The starting design was a 72-residue minibinder against 5-hydroxyisourate hydrolase-like isoform X2 from Narcine bancroftii. All structures and outcomes described here were predicted by computation, and none was measured in the laboratory.

Target sequence: MTAPRLQHIQHHLVARKCNCQERNMSESVLTTHILNTTQGIPAARLAVCVSRLENEQWKEMARGVTNSDGRCPGLFTSQTFTPGIYKMKFATNEYWQSLKVTSFYPYIEIVFNVSDTSQKYHIALLMNPFSYTTYRGS

Starting design: GKVYVETHMPDPDGNLYYSAEEFDYEDGDPESRREAYLKAFEIALEFLPEEERERNEPRLRERVLEMAEELQ

Modelled complex:
Amino acid sequence: MTAPRLQHIQHHLVARKCNCQERNMSESVLTTHILNTTQGIPAARLAVCVSRLENEQWKEMARGVTNSDGRCPGLFTSQTFTPGIYKMKFATNEYWQSLKVTSFYPYIEIVFNVSDTSQKYHIALLMNPFSYTTYRGS
Amino acid sequence: GKVYVETHMPDPDGNLYYSAEEFDYEDGDPESRREAYLKAFEIALEFLPEEERERNEPRLRERVLEMAEELQ
């Protein structure tokens, strides 16, 4: 199976204006940025999954793969963003395995509350094979 | 506003170590936000292996400051 490179320079989803007024607000409200602290570079091609807690079970809401800048543009937009408990799961073991590096954590999950859906949430992850640091600002 | 920073790693004895800090910043004040993010970065640096820190700190610092600016 041949997998072409997934990144292209600076393609962010831009809300298109149209004659329909309200539905062109597709701005990302939950974003992430992942850094590989061992090499000092963004972590590209890392799978990310967003889930929301519903009825005591995690329901998957969105998936993405980081681009060459370590970001997932358009991962989660305002149309599905409601208050609740969310988690972001990072497939870090697969990332390190692709670099032929053994990692301590099989994956990383960051769980957080969302109460004000008019705000944007940015989840940053700085990681090496044995440790991670997350920044959460709102 | 707040920036919340958490660090997770095994210690030398194999036990899991956890550190959590938060730093306030004044909403609408980009310098206050940058300062808070840099304080958080100082915490993260303490947990990096020395060789990794020395090699990558300037580049990582630049990226952390970019993060501070992405919150608008």
């Amino acid at each position: 199976m041949t997998a072409p490179r997934l990144q292209h320079i600076q393609h962010h989803l831009v809300a298109r204006k149209c004659n329909c007024q309200e539905r062109n607000m597709s701005e990302s409200v939950l974003t992430t940025h992942i850094l590989n602290t061992t090499q000092g570079i963004p972590a590209a091609r890392l799978a990310v999954c967003v889930s929301r807690l519903e009825n005591e079970q995690w329901k998957e809401m969105a998936r993405g793969v980081t681009n060459s800048d370590g970001r997932c543009p358009g991962l989660f937009t305002s149309q599905t963003f409601t208050p609740g408990i969310y988690k972001m799961k990072f497939a870090t073991n697969e990332y390190w395995q692709s670099l032929k590096v053994t990692s301590f954590y099989p994956y990383i999950e960051i769980v957080f509350n969302v109460s004000d859906t008019s705000q944007k949430y940015h989840i940053a992850l700085l990681m090496n094979p044995f440790s991670y640091t997350t920044y959460r600002g709102s | 506003g707040k920036v919340y920073v958490e660090t997770h790693m095994p210690d030398p004895d194999g036990n899991l170590y956890y550190s959590a800090e938060e730093f306030d910043y004044e909403d609408g004040d980009p310098e206050s936000r940058r300062e808070a993010y840099l304080k958080a970065f100082e915490i993260a640096l303490e947990f990096l292996p020395e060789e990794e820190r020395e090699r990558n700190e300037p580049r990582l610092r630049e990226r952390v400051l970019e993060m501070a600016e992405e919150l608008q």

The binder's first strand lay alongside the target's C-terminal strand, with binder Y4, E6 and H8 making backbone hydrogen bonds to target R136, T134 and Y132. At the end of that strand, binder M9 and P10 met target S131 and F104, respectively. The first helix covered target Y135, L126 and T133. The second ran across the target loop formed by T37, T38 and Q39, continued over L35 and P42, and finished with a salt bridge from binder E70 to target R71.

## Design 1: N56L

N56L caused a large decrease in predicted affinity relative to the starting design. In the binder's second helix, N56 had hydrogen-bonded to the backbone of target T37 and T38 and rested against G40. Leucine has no polar side-chain group to make those bonds. No reliable pose emerged, so its own contacts could not be judged.

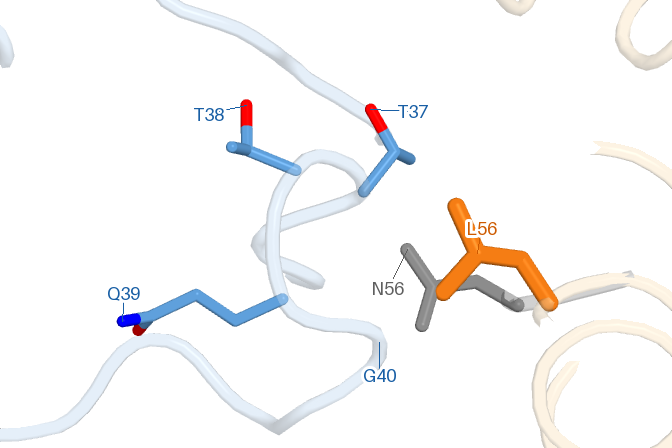
N56L is shown near target T37, T38, Q39 and G40, with the old side chain in gray, the new one in orange and target residues in blue. Dashes in these pictures mark polar contacts in a single prediction; the text counts only contacts that most of the models share.

## Design 2: N56D

With N56D, predicted affinity also fell far below that of the starting design, and the binder's placement was again uncertain. Aspartate has nearly the shape of asparagine, but carries a negative charge and cannot donate a side-chain hydrogen bond. This suggested that the target backbone at T37 and T38 needed a donor.

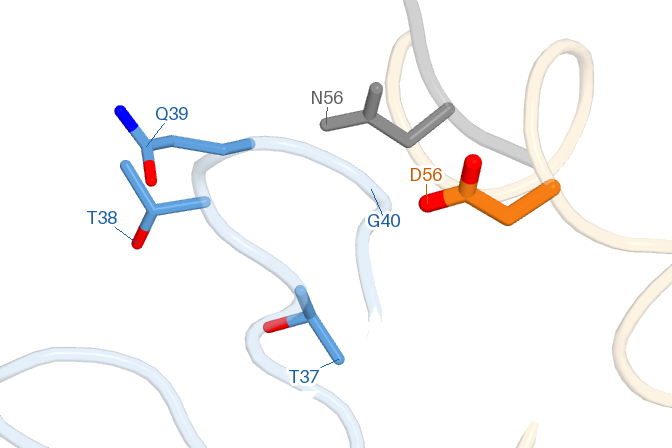
N56D is shown beside target T37, T38, Q39 and G40.

## Design 3: P10V

P10V increased predicted affinity greatly and became the running best. At the end of the binder's first strand, proline had packed against target F104. Valine kept that contact, added packing against F130 and formed a backbone hydrogen bond with it. Proline lacks a backbone NH and fits poorly in strands, so the replacement probably let the pairing extend further.

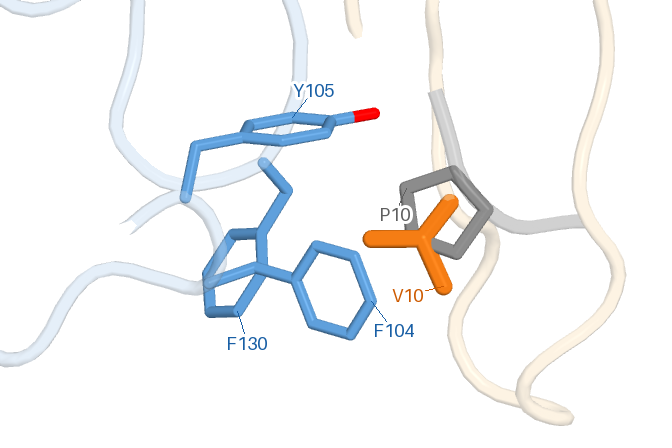
P10V is shown with target F104, Y105 and F130.

## Design 4: V64I

V64I left predicted affinity about level with the running best and was not kept. In the second helix, valine had touched target Y135, and the larger isoleucine reached L126 as well. Binder M67 lost its own contact with L126, however, so the extra carbon may only have redistributed the packing.

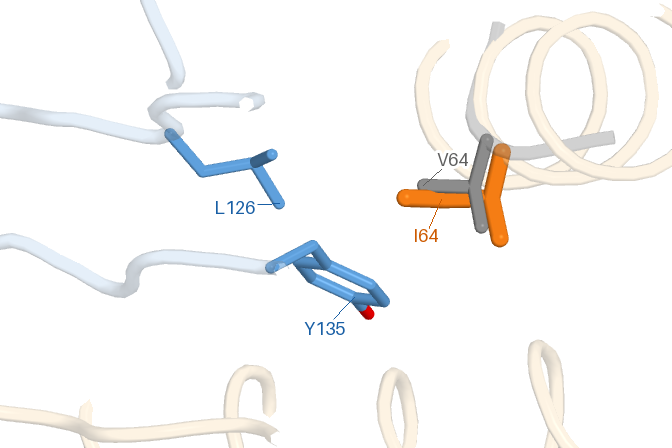
V64I is shown with target L126 and Y135.

## Design 5: L60F

Predicted affinity decreased with L60F. From the middle of the second helix, leucine had packed against target L35, T37 and G40. Phenylalanine retained these and reached L126, but the pose shifted, and binder F41 and A40 lost their packing against target L126 and Y135, respectively. The ring seemed to fit only at the expense of the first helix.

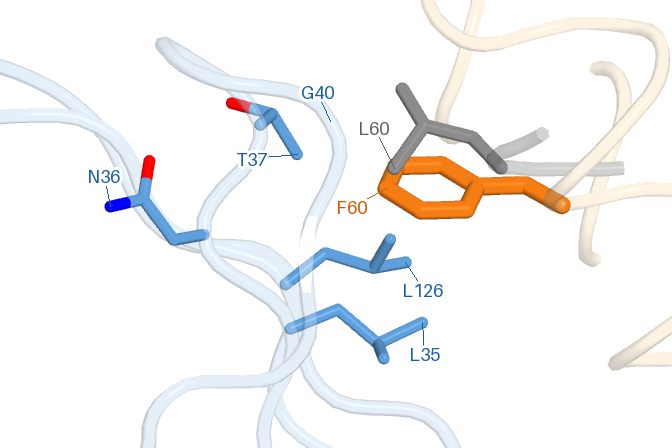
L60F is shown among target L35, N36, T37, G40 and L126.

## Design 6: N56D

N56D, now made in the design carrying P10V, again produced a large decrease in predicted affinity. This time there was a pose to inspect. Aspartate only grazed target T37 and G40, and the hydrogen bonds to the loop backbone were gone. Binder L48 also came away from T37. The extended strand pairing apparently could not make up for losing the amide.

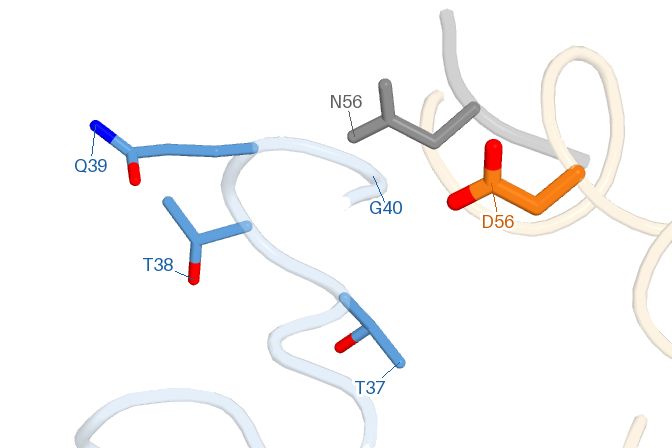
N56D in the P10V background is shown with target T37, T38, Q39 and G40.

## Design 7: L60Y

L60Y lowered predicted affinity relative to the running best. Of leucine's partners on the target, tyrosine kept L35 but lost T37 and G40, and binder N56 lost its hydrogen bond to the T38 backbone. Both aromatic replacements had now disturbed other contacts, suggesting that this space suited a smaller aliphatic side chain.

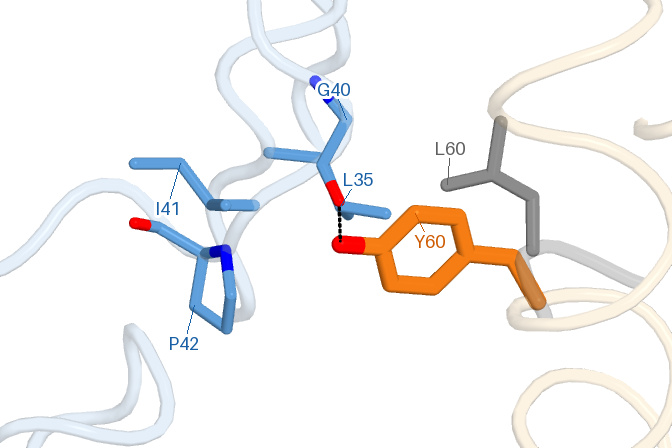
L60Y is shown with target L35, G40, I41 and P42, with the old binder laid onto the new pose.

## Design 8: E70D

E70D made no appreciable difference to predicted affinity and was not carried forward. Near the end of the second helix, aspartate preserved both the salt bridge to target R71 and the packing against H122. Either length of acidic side chain seemed able to serve here.

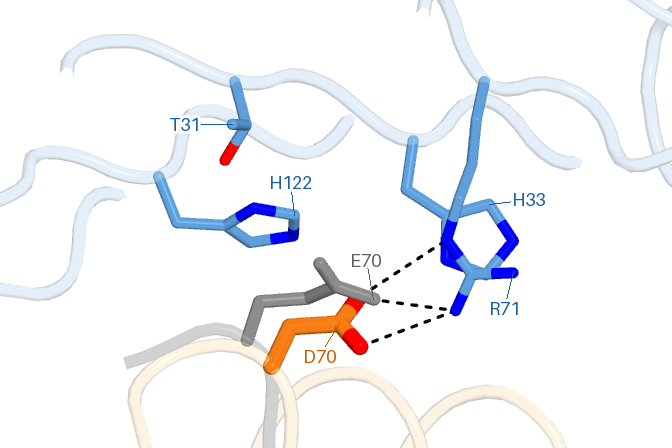
E70D is shown with target T31, H33, R71 and H122.

## Design 9: R55N

Predicted affinity was essentially unchanged by R55N, and the running best kept its arginine. That side chain had reached from the second helix to hydrogen-bond with the backbone of target T38, whereas the shorter asparagine made no persistent target contact. The bond therefore appeared dispensable, unlike those of neighboring N56.

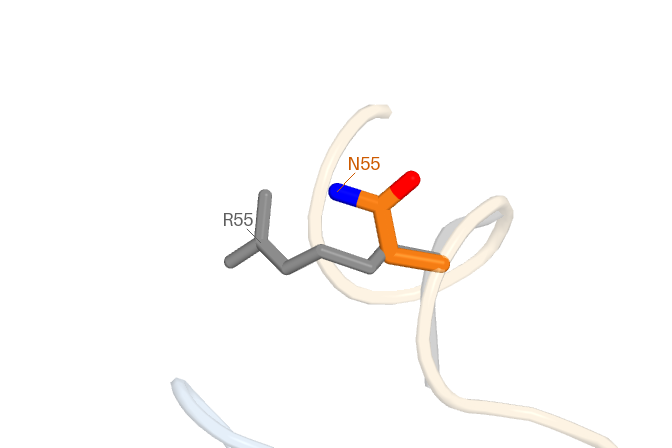
R55N is shown with the old binder laid onto the new pose and no target residue close enough to be drawn.

## Design 10: Y37K

Y37K brought a steep decrease in predicted affinity. Tyrosine in the binder's first helix had packed against target Y135. Lysine still touched it, but the pose moved, binder F41 lost its backbone hydrogen bond to Y135, and binder L60 left target L35. A flexible, charged chain was probably a poor substitute for a broad ring in seating this helix.

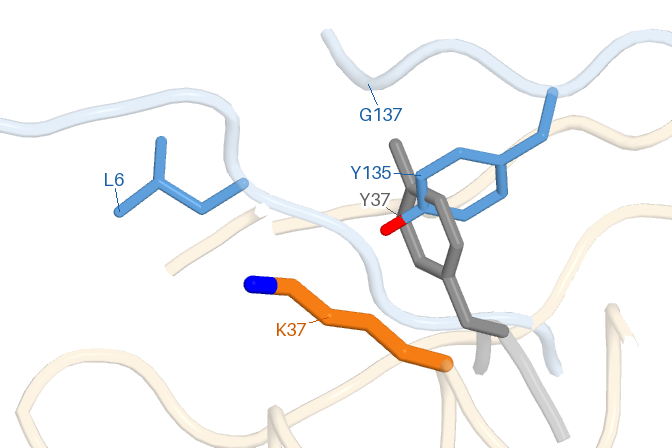
Y37K is shown with target L6, Y135 and G137.

## Design 11: M9L

M9L increased predicted affinity and joined P10V in the running best. Like methionine, leucine in this first-strand position packed against target S131 and hydrogen-bonded through its backbone to Y105. Elsewhere, binder Y37 gained a hydrogen bond to the target G137 backbone, while binder F41 lost its bond to Y135. The local contacts did not explain the gain, though the less flexible leucine may have steadied the strand.

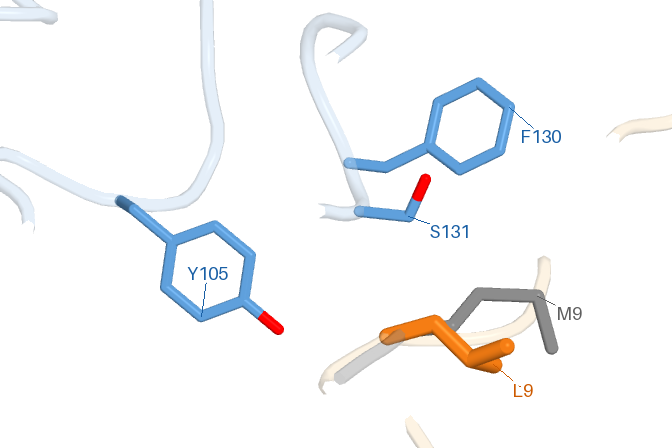
M9L is shown with target Y105, F130 and S131.

## Design 12: R59S

Predicted affinity dropped sharply with R59S. In the running best, this second-helix arginine had packed against target G40 and hydrogen-bonded to the Q39 backbone. Serine bonded to the G40 backbone instead and lost the packing. Because the Q39 bond came and went between designs, the cost may have owed more to reduced coverage of the loop or to serine's weaker preference for helices.

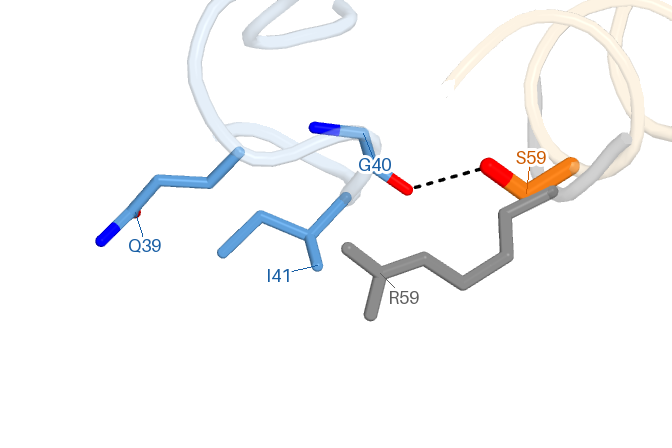
R59S is shown with target Q39, G40 and I41.

## Design 13: R63V

R63V decreased predicted affinity. From the second helix, arginine had lain against target L35 and P42, while valine only brushed H33 and L35. The pose shifted, and binder Y37 and F41 lost their packing against target Y135 and L126, respectively. Valine was probably too short to fill the space that arginine had occupied.

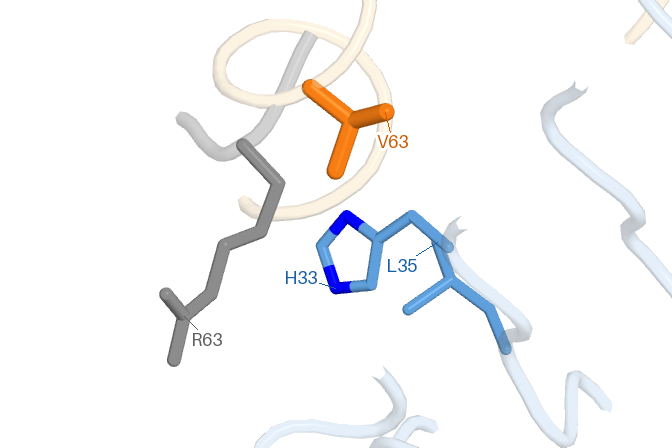
R63V is shown with target H33 and L35, with the old binder laid onto the new pose.

## Design 14: R55Y

A large decrease in predicted affinity followed R55Y. Tyrosine gave up the hydrogen bond to the target T38 backbone and packed against Q39, while binder E52 lost both its hydrogen bond and its packing with T37. Asparagine had shed the T38 bond at no evident cost, so the likelier cause was the bulky ring disturbing how the helix met the loop.

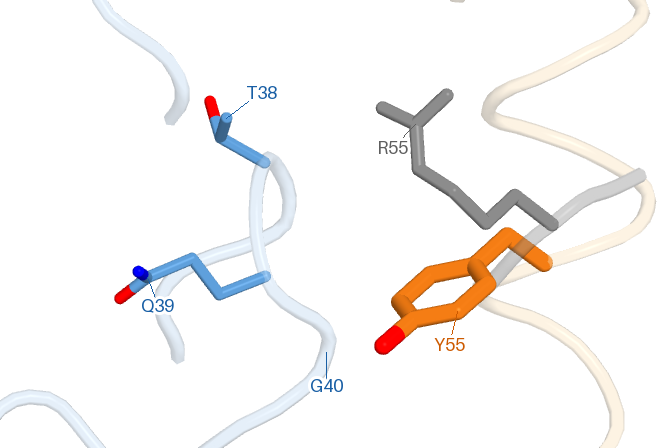
R55Y is shown with target T38, Q39 and G40, with the old binder laid onto the new pose.

## Design 15: L71A

L71A reduced predicted affinity. At the end of the second helix, leucine had packed against target H122, but alanine had no lasting contact with the target. A new salt bridge from binder E66 to target R71 did not offset the change. Even this peripheral nonpolar contact appeared to contribute.

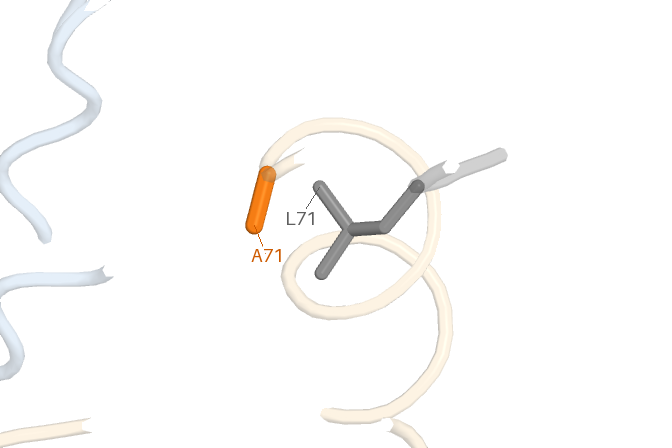
L71A is shown with the old binder laid onto the new pose and no target residue near enough to be drawn.

## Design 16: L9N

Predicted affinity declined with L9N. Asparagine kept the backbone hydrogen bond to target Y105 and the packing against S131, although further along the strand binder V5 lost contact with target Y135. Methionine, leucine and asparagine all had the same partners, so these did not explain their order. A polar amide may have been more costly to bury than either nonpolar side chain.

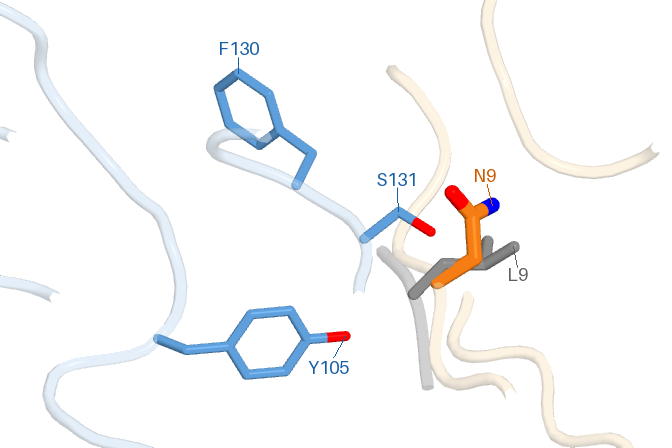
L9N is shown with target Y105, F130 and S131.

## Design 17: V10P

Restoring proline through V10P decreased predicted affinity greatly. Contact with target F104 survived, but the packing and the backbone hydrogen bond with F130 both disappeared. This mirrored the earlier gain, now with L9 present, and supported the inference that engaging F130 was what made valine useful.

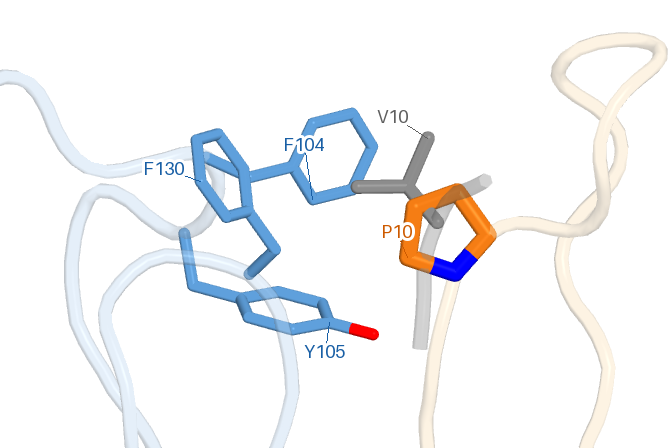
V10P is shown with target F104, Y105 and F130.

## Design 18: R63I

R63I raised predicted affinity and became the running best, alongside M9L and P10V. Isoleucine kept arginine's packing against target L35 and P42 and added I41, with no contact changes noted elsewhere. These nonpolar partners plausibly preferred an uncharged side chain, provided it was long enough. Valine, only a carbon smaller, had fallen short of I41 and P42.

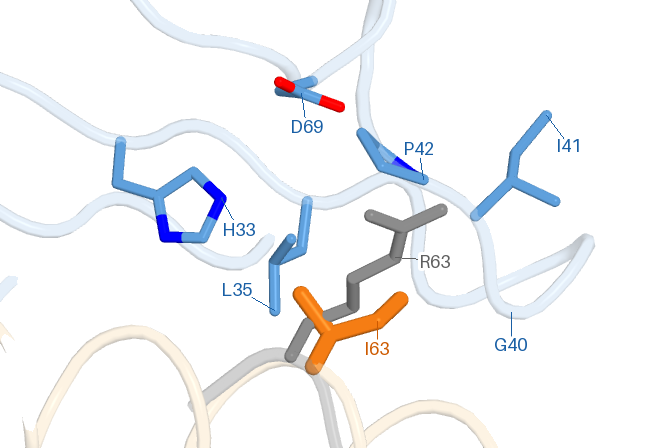
R63I is shown with target H33, L35, G40, I41, P42 and D69.

## Design 19: Y4F

Y4F held predicted affinity about steady and was not adopted. In the first strand, phenylalanine made the same backbone hydrogen bonding and packing with target R136 as tyrosine had. The hydroxyl appeared to add little.

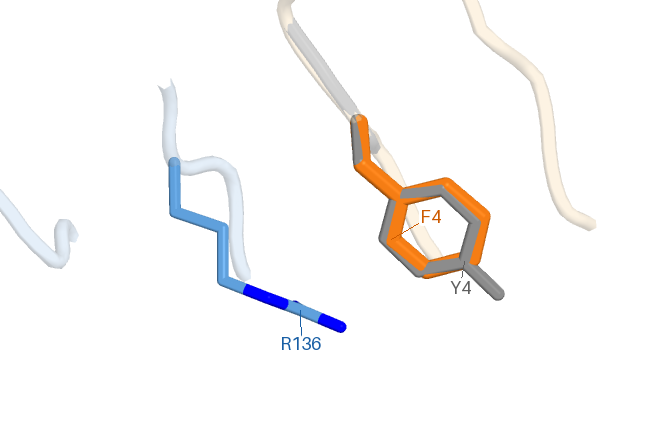
Y4F is shown with target R136.

## The final design

The best design overall was design 18, carrying M9L+P10V+R63I. Its interface was modelled with confidence, and its predicted affinity was far higher than that of the starting design.

Final sequence: GKVYVETHLVDPDGNLYYSAEEFDYEDGDPESRREAYLKAFEIALEFLPEEERERNEPRLREIVLEMAEELQ

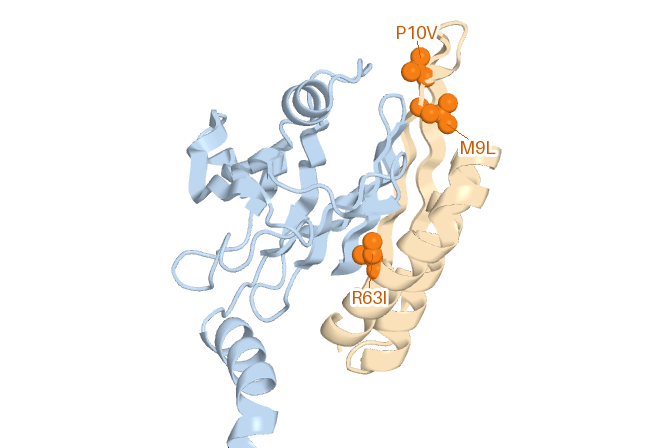
The final complex is shown with the target in pale blue, the binder in pale orange and the side chains that differ from the start as orange spheres.

## What the target wanted

The predictions favored a binder strand paired along the target's C-terminal strand, from S138 back to F130. At binder position 10, they favored valine, which could bond through its backbone to F130 and pack against both F104 and F130, while proline was strongly disfavored. Leucine was the best residue tried at position 9, and either tyrosine or phenylalanine served at position 4.

Across the target's T37 to G40 segment, the predictions favored the hydrogen-bond-donating amide of binder N56 and the long side chain of R59. Leucine or aspartate at 56 and serine at 59 were costly. Position 55 could do without a target contact, but did not tolerate tyrosine.

On the nonpolar surface, the modelled preference was for side chains that filled the space without crowding it: leucine rather than an aromatic ring at binder position 60, and isoleucine rather than arginine or valine at 63, against target L35, I41 and P42. The predictions also favored keeping binder Y37 over target Y135 and binder L71 against target H122, and avoiding lysine and alanine at those respective positions. Valine or isoleucine suited position 64, and either acidic residue suited position 70, opposite target R71.